Q: The target is a bacterial GIY-YIG domain-containing protein: MEYYVYIIYNEVHDKYYIGQTYSLEKRITEHNLGLSKYTSKYIGGWKMIYSEKFQTREDAMKRERFLKKQKSKNFYRKLANQFMGN

The starting antibody Fv, with each chain numbered sequentially, is: VH: QVQLVQSGAEVKKPGASVKVSCRASGYTFSTPSSSWVRQAPGQGLEWMGWINLIFGYTDYSQKLQGRVTMTTDTSTNTVYMELRTLQSDDTAVYYCARKIPEFRRNYFDFGFEVWGQGTTVTVSS VL: DVVMTQSPLSLPVTLGQPASISCRSSQSVLNSNGITYLNWFQQGPGQSPRRLIYKVSNRASGVPDRFSGSGSGTDFTLKISRVEAEDVGVYYCMQKLNGKGTFGGGTKVEIK

Predicted structure:
Amino acid sequence: MEYYVYIIYNEVHDKYYIGQTYSLEKRITEHNLGLSKYTSKYIGGWKMIYSEKFQTREDAMKRERFLKKQKSKNFYRKLANQFMGN
Amino acid sequence: QVQLVQSGAEVKKPGASVKVSCRASGYTFSTPSSSWVRQAPGQGLEWMGWINLIFGYTDYSQKLQGRVTMTTDTSTNTVYMELRTLQSDDTAVYYCARKIPEFRRNYFDFGFEVWGQGTTVTVSS
Amino acid sequence: DVVMTQSPLSLPVTLGQPASISCRSSQSVLNSNGITYLNWFQQGPGQSPRRLIYKVSNRASGVPDRFSGSGSGTDFTLKISRVEAEDVGVYYCMQKLNGKGTFGGGTKVEIK
Repeated sequence: MEYYVYIIYNEVHDKYYIGQTYSLEKRITEHNLGLSKYTSKYIGGWKMIYSEKFQTREDAMKRERFLKKQKSKNFYRKLANQFMGN
Repeated sequence: QVQLVQSGAEVKKPGASVKVSCRASGYTFSTPSSSWVRQAPGQGLEWMGWINLIFGYTDYSQKLQGRVTMTTDTSTNTVYMELRTLQSDDTAVYYCARKIPEFRRNYFDFGFEVWGQGTTVTVSS
Repeated sequence: DVVMTQSPLSLPVTLGQPASISCRSSQSVLNSNGITYLNWFQQGPGQSPRRLIYKVSNRASGVPDRFSGSGSGTDFTLKISRVEAEDVGVYYCMQKLNGKGTFGGGTKVEIK
């Protein structure tokens, strides 16, 4: 089973959210419907700007924790630009 | 289904500028990446640069750096490419392309691209 | 700039037979994130280009499975397992390293 670490971005509020899931499509739909605790303050307008695949949940959780610790818009934008530009 | 429609053909003198537009229609949410590619008569493809439609970041080919500017108008879902100080070897068909986000068995990817019809720019004295 | 060299420049093929196109880069095109952004494009006569392959071996949506890509480092290959009449045109490899792209010179595929 494959796991994904992702970054979503809300342009209206200039907010980033980092998460982990086994289904990217289902998860972004949930965020945009206000069904997630941390993003429900900003219903709608969430866009997937980064994703990364892992073979184990443990590796995905480790990566998710690393990304969350950065707490840097510039860092997330750099990852997103590499992901989206290529 | 997304379609890209480019502005019409242009004839320019050396030293002038050209600004080509590329409007997306069909699917209204922002696609994340727009690229421009040109092709001189009888020649291959030349990458010109790209613009990030979310963050506004641009990256241009080394050859065109300083002469090219890419911009966007989100209200009309249009991307512009402006090339300044035109010379005869800028005569080409100019294409825009956009990466379309796709989910593939729960995986998010930008593998699919849509291309505009091309805009012929002729630079002659 | 990264230079992409394609061979052959012209590839006459017989319908139903395989075809193979080579693309070599002047330097490694492995990005620091561990991903190789090596693409293949097809351009039919009088048409806009079409992306066939991205990230070395992934077929874009709607591309037939007779097209396959492979390679690593500096050497990459596009294969057509059984050439069909609609496959005529010019094929380009294209790399992106550090956000900057370059195309190969093209390979013209035609039915002999």

A: Every structure and binding effect discussed here is computed, not measured.

Q: What happens with proline in place of heavy Phe55, asparagine in place of heavy Tyr57, phenylalanine in place of heavy Tyr107 and leucine in place of heavy Phe110?

A: On the target, heavy Phe55 touches Tyr9, Tyr16, Ile49 and Arg77; heavy Tyr57, Asn81; heavy Tyr107, Tyr4; and heavy Phe110, Phe83 and Met84. Predicted affinity falls. The antibody shifts, and heavy positions 55, 57 and 110 largely disengage, suggesting that their rings supply needed reach.

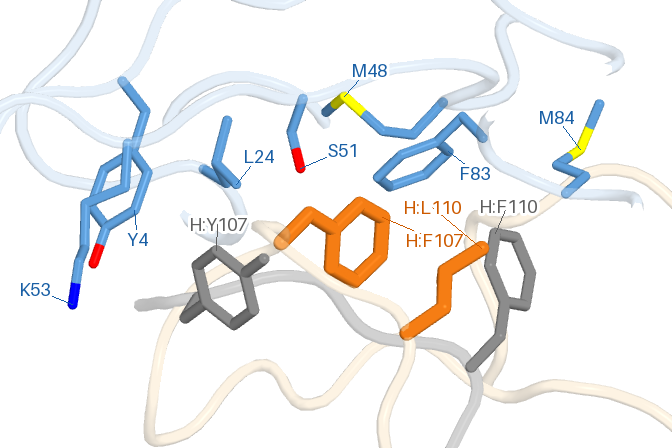
The heavy Tyr107 and Phe110 edits, with old side chains gray, new ones orange, and target residues including Tyr4, Met48 and Phe83 blue. Each close-up shows one of several predicted models, with close polar atoms joined by dashes; the text counts only contacts that most of the models share.

Q: What about tyrosine in place of heavy Phe103 and serine in place of heavy Tyr107?

A: The first meets target Leu24 and Glu25, the second Tyr4. The calculation favors this variant, which becomes the baseline. Heavy Tyr103 adds target Ile28, heavy Ser107 keeps Tyr4, and heavy Phe108 gains Leu24. Fuller coverage of the helix bearing Leu24 and Ile28 may be the reason.

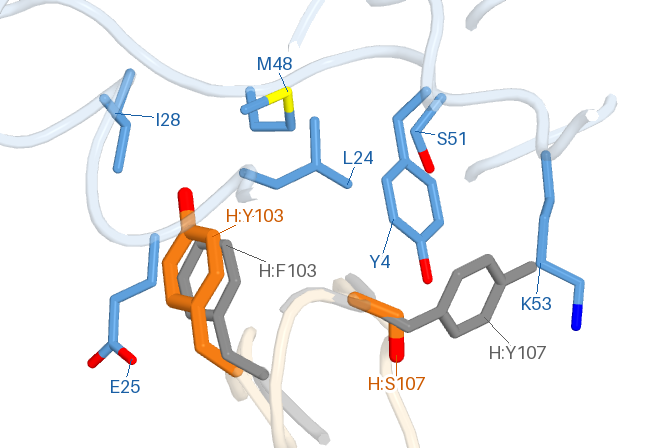
The heavy Phe103 and Tyr107 edits beside target Tyr4, Leu24, Glu25 and Ile28.

Q: And arginine in place of heavy Ser30, aspartate in place of heavy Ser33 and glutamate in place of heavy Tyr103?

A: Heavy Ser30 hydrogen-bonds to target Lys47, heavy Ser33 grazes Met84, and heavy Tyr103 covers that helix. The edits are predicted to weaken binding greatly. No reliable arrangement emerges, though glutamate might repel target Glu25.

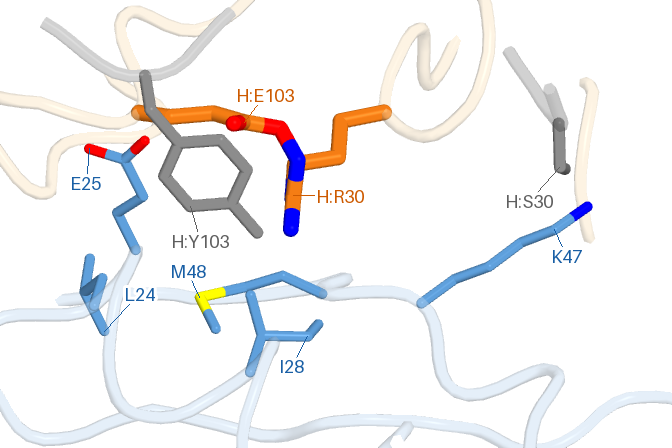
The heavy Tyr103 and Ser30 edits near target Leu24, Glu25 and Lys47.

Q: How about tryptophan in place of heavy Ser33, aspartate in place of heavy Phe55 and arginine in place of heavy Tyr103?

A: The originals meet target Met84, the patch around Tyr9 and the Leu24 helix, respectively. The calculation strongly disfavors this variant and cannot place it with confidence. Trading two well-packed rings for charges is a plausible cause.

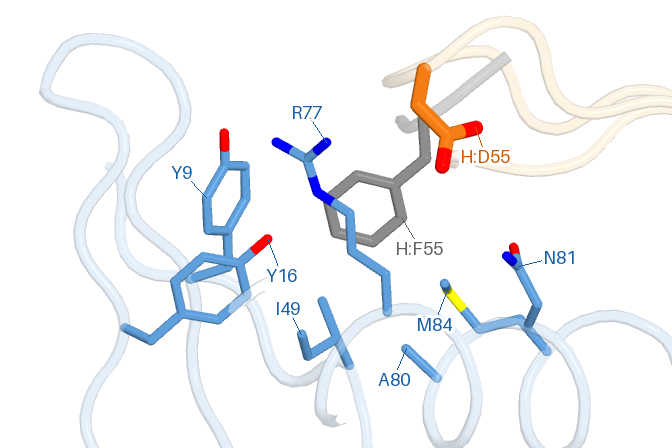
Aspartate in place of heavy Phe55, overlaid on the baseline pose, near target Tyr9, Tyr16, Ile49 and Arg77.

Q: What comes of aspartate in place of heavy Ser30, tyrosine in place of heavy Pro32 and leucine in place of heavy Ile54?

A: In order, these touch target Lys47, Met84 and Tyr9. Predicted affinity rises, making this the baseline. Heavy Tyr32 spans target Lys47, Met48 and Met84 and hydrogen-bonds to the Met48 backbone, probably outweighing the bond lost at heavy position 30. Heavy Leu54 moves to target Met84.

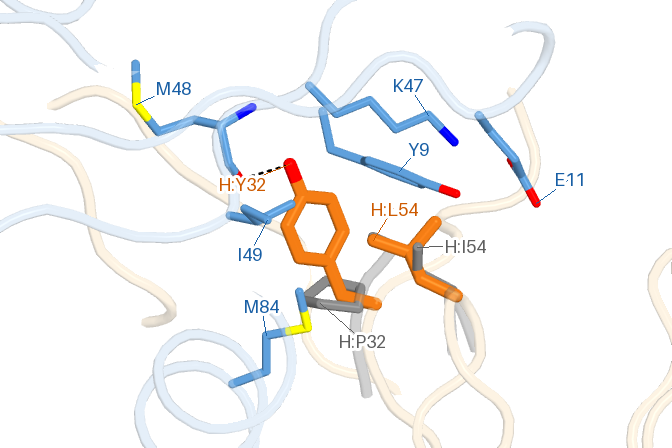
The heavy Ile54 and Pro32 edits among target Tyr9, Lys47, Met48 and Met84.

Q: What about arginine in place of heavy Tyr103, phenylalanine in place of heavy Ser107 and leucine in place of light Tyr37?

A: Heavy Tyr103 now covers target Leu24, Glu25, Ile28 and Met48; the others touch Tyr4 and Asn86. The combination is predicted to be harmful. Heavy Arg103 keeps only target Glu25, and although heavy Phe107 picks up Ile28 and Met48, that apparently fails to compensate.

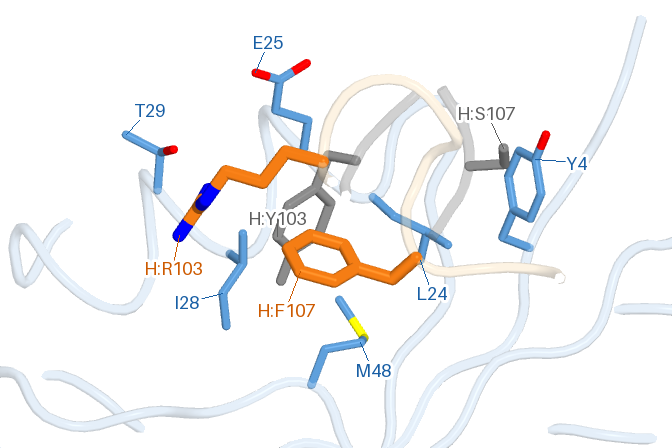
The heavy Tyr103 and Ser107 edits beside target Tyr4, Glu25, Ile28 and Met48.

Q: And glutamine in place of heavy Leu54, tryptophan in place of heavy Lys99 and tyrosine in place of light Asn39?

A: Heavy Leu54 rests on target Met84, heavy Lys99 bonds to the Asn86 backbone, and light Asn39 has no lasting contact. Predicted affinity falls sharply. The pose is uncertain, so crowding by the larger rings is only a guess.

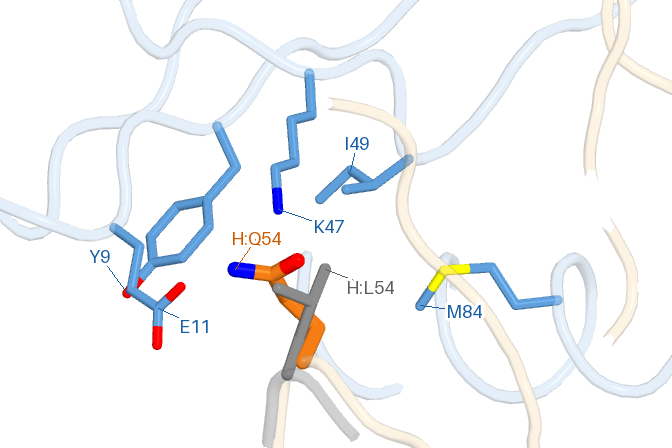
Glutamine in place of heavy Leu54 near target Tyr9, Glu11 and Met84.

Q: What follows from glutamate in place of heavy Thr31 and arginine in place of heavy Phe55?

A: The threonine has no regular partner, while the phenylalanine occupies the target's Tyr9 patch. This pair is predicted to destabilize the complex severely. Heavy Arg55 hydrogen-bonds to target Tyr9 and forms a salt bridge with Asp14, but abandons Tyr16, Ile49 and Arg77. Polar bonds seem a poor substitute for that packing.

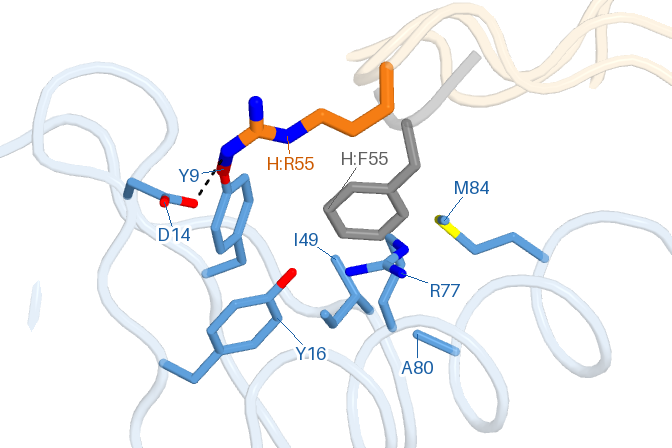
Arginine in place of heavy Phe55 beside target Tyr9, Asp14 and Tyr16.

Q: How about tryptophan in place of heavy Tyr32 and valine in place of heavy Tyr57?

A: The former spans target Lys47, Met48 and Met84, the latter Arg77 and Asn81. Predicted affinity is about unchanged, so the baseline stays. Heavy Trp32 preserves the backbone bond to target Met48 and adds Phe83, while heavy Val57 keeps only Asn81. Gains and losses may cancel.

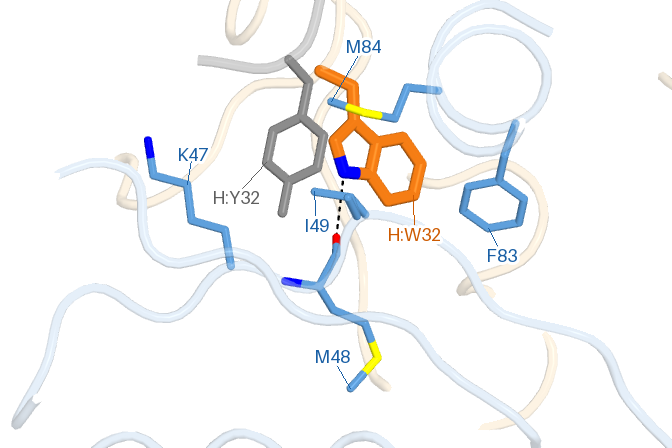
Tryptophan in place of heavy Tyr32 near target Met48, Phe83 and Met84.

Q: And histidine in place of heavy Phe55, with phenylalanine in place of both light Ser32 and light Asn33?

A: Heavy Phe55 sits on the target's Tyr9 patch; both light residues brush Gln82. The variant is heavily disfavored by the calculation. Light Phe33 gains target Phe75, Lys78 and Leu79, but heavy His55 vacates the patch, which probably matters more.

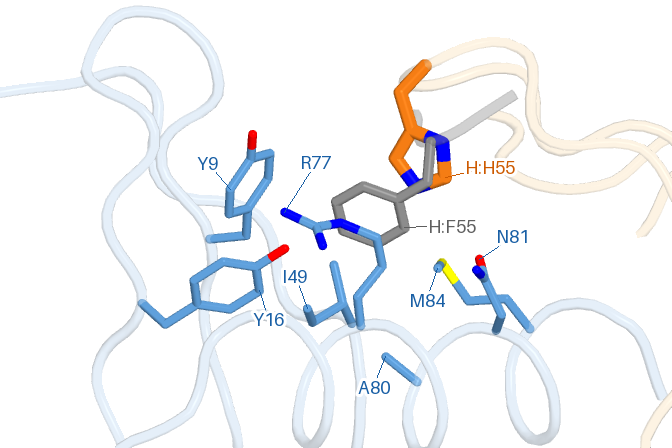
Histidine in place of heavy Phe55 near target Tyr9, Tyr16 and Asn81.

Q: What about leucine in place of both heavy Asn52 and heavy Phe55, arginine in place of heavy Ser107 and methionine in place of heavy Phe108?

A: Heavy Asn52 bonds to target Asn81, heavy Phe55 fills its patch, heavy Ser107 meets Tyr4, and heavy Phe108 touches Leu24, Met48 and Phe83. These edits are predicted to be very harmful. No dependable pose remains, perhaps because two rings and a hydrogen bond go together.

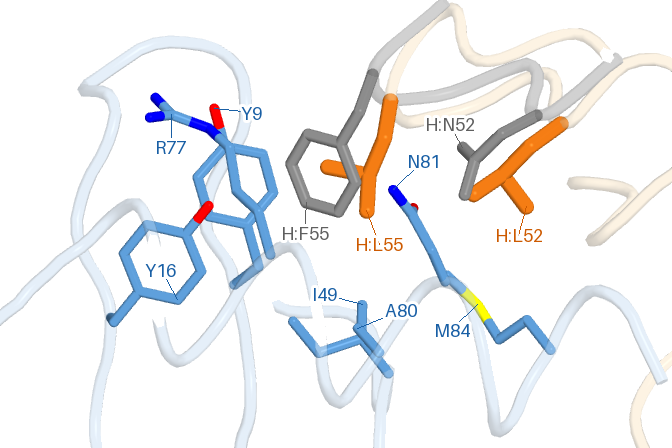
The heavy Phe55 and Asn52 edits beside target Tyr9, Arg77 and Asn81.

Q: What happens with aspartate in place of heavy Phe29, isoleucine in place of heavy Leu54, arginine in place of heavy Gly56 and glycine in place of heavy Asn106?

A: Only two make steady contact: heavy Leu54 with target Met84, and heavy Asn106 with Ser23 and the Leu24 backbone. The variant is predicted to strengthen binding and becomes the baseline. Heavy Asp29 bonds through its backbone to target Lys47, heavy Ile54 touches both Tyr9 and Met84, and heavy Ser33 gains a bond to the Met84 backbone; any of these could contribute. Heavy Gly106 retains the backbone bond to target Leu24, while heavy Arg56 finds no stable partner.

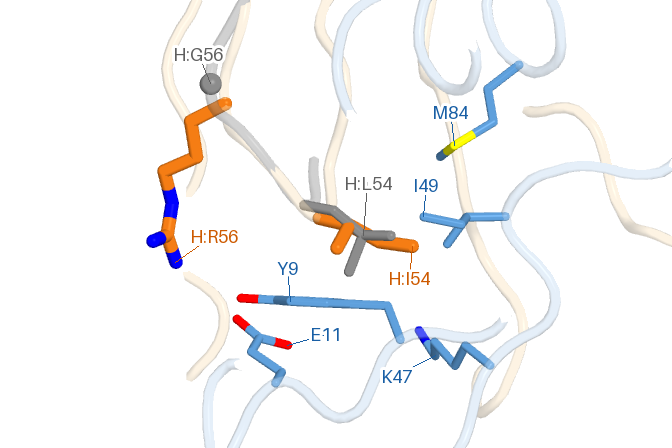
The heavy Leu54 and Gly56 edits near target Tyr9, Glu11 and Met84.

Q: And threonine in place of both heavy Ser33 and heavy Ser107, with glutamate in place of light Tyr37?

A: Their target partners are the Met84 backbone, Tyr4 and Asn86. The calculation disfavors this set. Heavy Thr33 touches target Met84 without the hydrogen bond, and heavy Phe108 loses Leu24. Such small losses may add up.

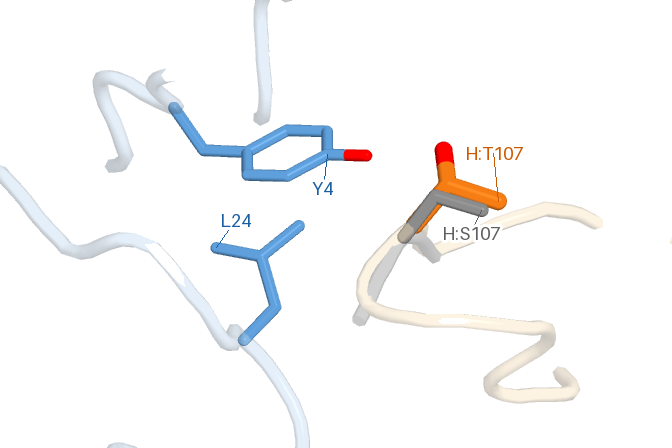
Threonine in place of heavy Ser107 beside target Tyr4 and Leu24.

Q: How about tyrosine in place of heavy Ile54, aspartate in place of heavy Tyr57 and serine in place of light Asn33?

A: Heavy Ile54 meets target Tyr9 and Met84; heavy Tyr57, Arg77 and Asn81; light Asn33, Gln82. Predicted affinity falls. Heavy Asp57 forms a salt bridge with target Arg77, but neither heavy Tyr54 nor heavy Trp50 lies against Met84, possibly the greater cost.

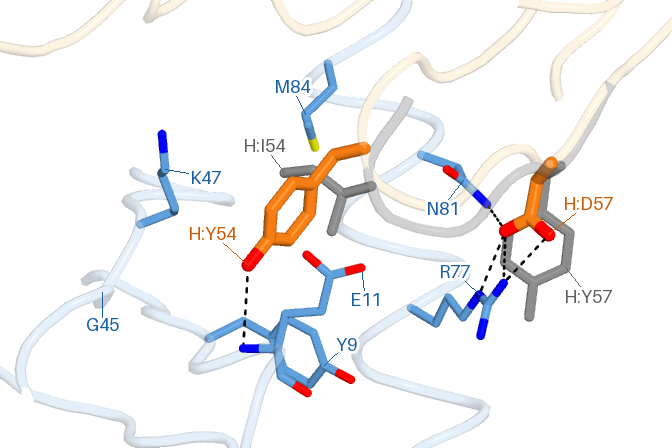
The heavy Ile54 and Tyr57 edits among target Tyr9, Arg77, Asn81 and Met84.

Q: What of valine in place of heavy Thr31, threonine in place of heavy Asn52, and leucine in place of both heavy Phe55 and light Tyr37?

A: Heavy Thr31 skims target Lys47; the others meet Asn81, the Tyr9 patch and Asn86. The edits are predicted to destabilize the complex. Heavy Leu55 keeps target Tyr9 and Arg77 but misses Tyr16 and Ile49, suggesting that shape matters alongside hydrophobicity. Heavy Tyr32 also loses packing against target Lys47 and Met48.

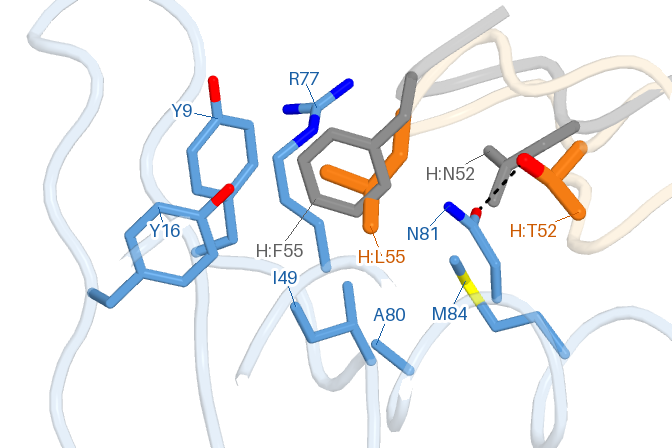
The heavy Phe55 and Asn52 edits near target Tyr9, Tyr16, Ile49 and Asn81.

Q: And histidine in place of heavy Tyr32, arginine in place of heavy Ser33 and isoleucine in place of heavy Tyr57?

A: The first two bond to the target backbone at Met48 and Met84; the third touches Arg77 and Asn81. This variant is predicted to weaken binding. Heavy Ile57 keeps both partners and heavy Arg33 bonds to target Gly85 instead, but heavy His32 loses Met48, a likely penalty.

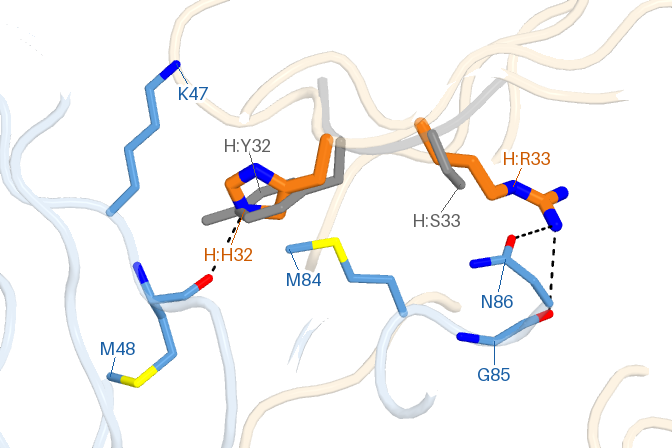
The heavy Tyr32 and Ser33 edits beside target Met48, Met84 and Gly85.

Q: What about alanine in place of heavy Asn52, asparagine in place of heavy Phe55, valine in place of heavy Gly106 and glycine in place of heavy Ser107?

A: These engage target Asn81, the Tyr9 patch, the Leu24 backbone and Tyr4, respectively. Predicted affinity falls steeply. Heavy Asn55 takes over the bond to target Asn81, but leaves the patch. The Leu24 bond disappears and heavy Phe110 lets go, so the damage appears widespread.

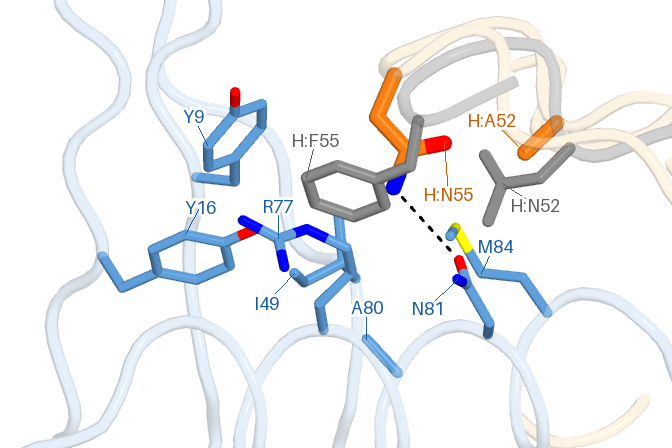
The heavy Phe55 and Asn52 edits among target Tyr9, Asn81 and Met84.

Q: What comes of glutamate in place of heavy Asn52 and leucine in place of each of heavy Lys99, Arg105 and Phe110?

A: The first two hydrogen-bond to target Asn81 and Asn86, the arginine grazes Tyr4, and the phenylalanine covers Phe83 and Met84. The calculation strongly disfavors the variant. Both bonds vanish and heavy Leu110 makes no lasting contact, probably loosening the hold on the target's C-terminal end.

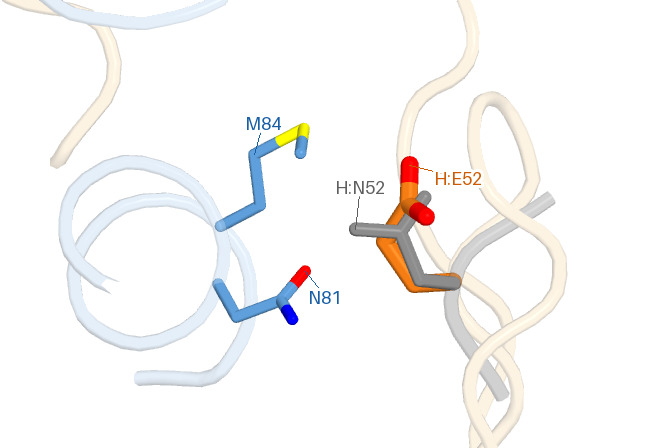
Glutamate in place of heavy Asn52 beside target Asn81 and Met84.

Q: Which design comes out best?

A: The baseline carrying heavy Asp29, Asp30, Tyr32, Arg56, Tyr103, Gly106 and Ser107, with heavy Ile54 restored. Its interface is confidently modelled, and the calculation greatly favors it over the start: VH: QVQLVQSGAEVKKPGASVKVSCRASGYTDDTYSSSWVRQAPGQGLEWMGWINLIFRYTDYSQKLQGRVTMTTDTSTNTVYMELRTLQSDDTAVYYCARKIPEYRRGSFDFGFEVWGQGTTVTVSS VL: DVVMTQSPLSLPVTLGQPASISCRSSQSVLNSNGITYLNWFQQGPGQSPRRLIYKVSNRASGVPDRFSGSGSGTDFTLKISRVEAEDVGVYYCMQKLNGKGTFGGGTKVEIK

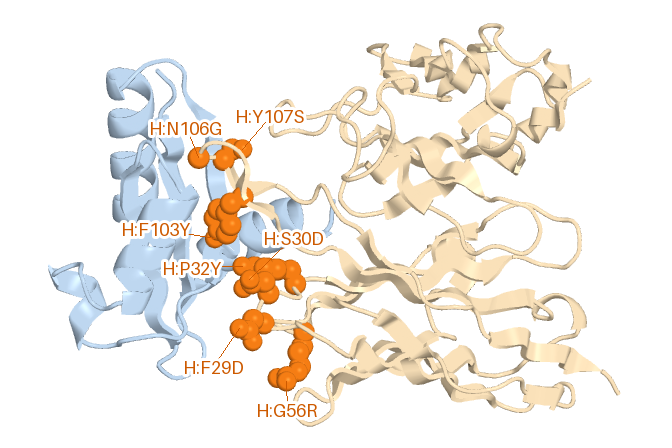
The whole final complex, with the target pale blue, the antibody pale orange and changed side chains as orange spheres.

Q: So what does this target want from a binder?

A: The predictions favor broad aromatic packing: heavy Phe55 on target Tyr9, Tyr16, Ile49 and Arg77; heavy Tyr103 on the Leu24 helix; and heavy Trp50, Phe108 and Phe110 around target Met48, Phe83 and Met84. Heavy position 32 suits a large ring that bonds to the target Met48 backbone, either tyrosine or apparently tryptophan.

Around that core, they favor an aliphatic heavy residue 54 against target Met84, small heavy residues 106 and 107, and hydrogen bonds from heavy Ser33, Asn52 and Lys99 and light Lys96 to the target's C-terminal stretch.

They disfavor charge at heavy positions 55 and 103, leucine at heavy 110, and salt bridges gained at the expense of packing. Every variant replacing heavy Phe55 is predicted to bind more weakly, although edits always come in groups, so each position's role remains an inference.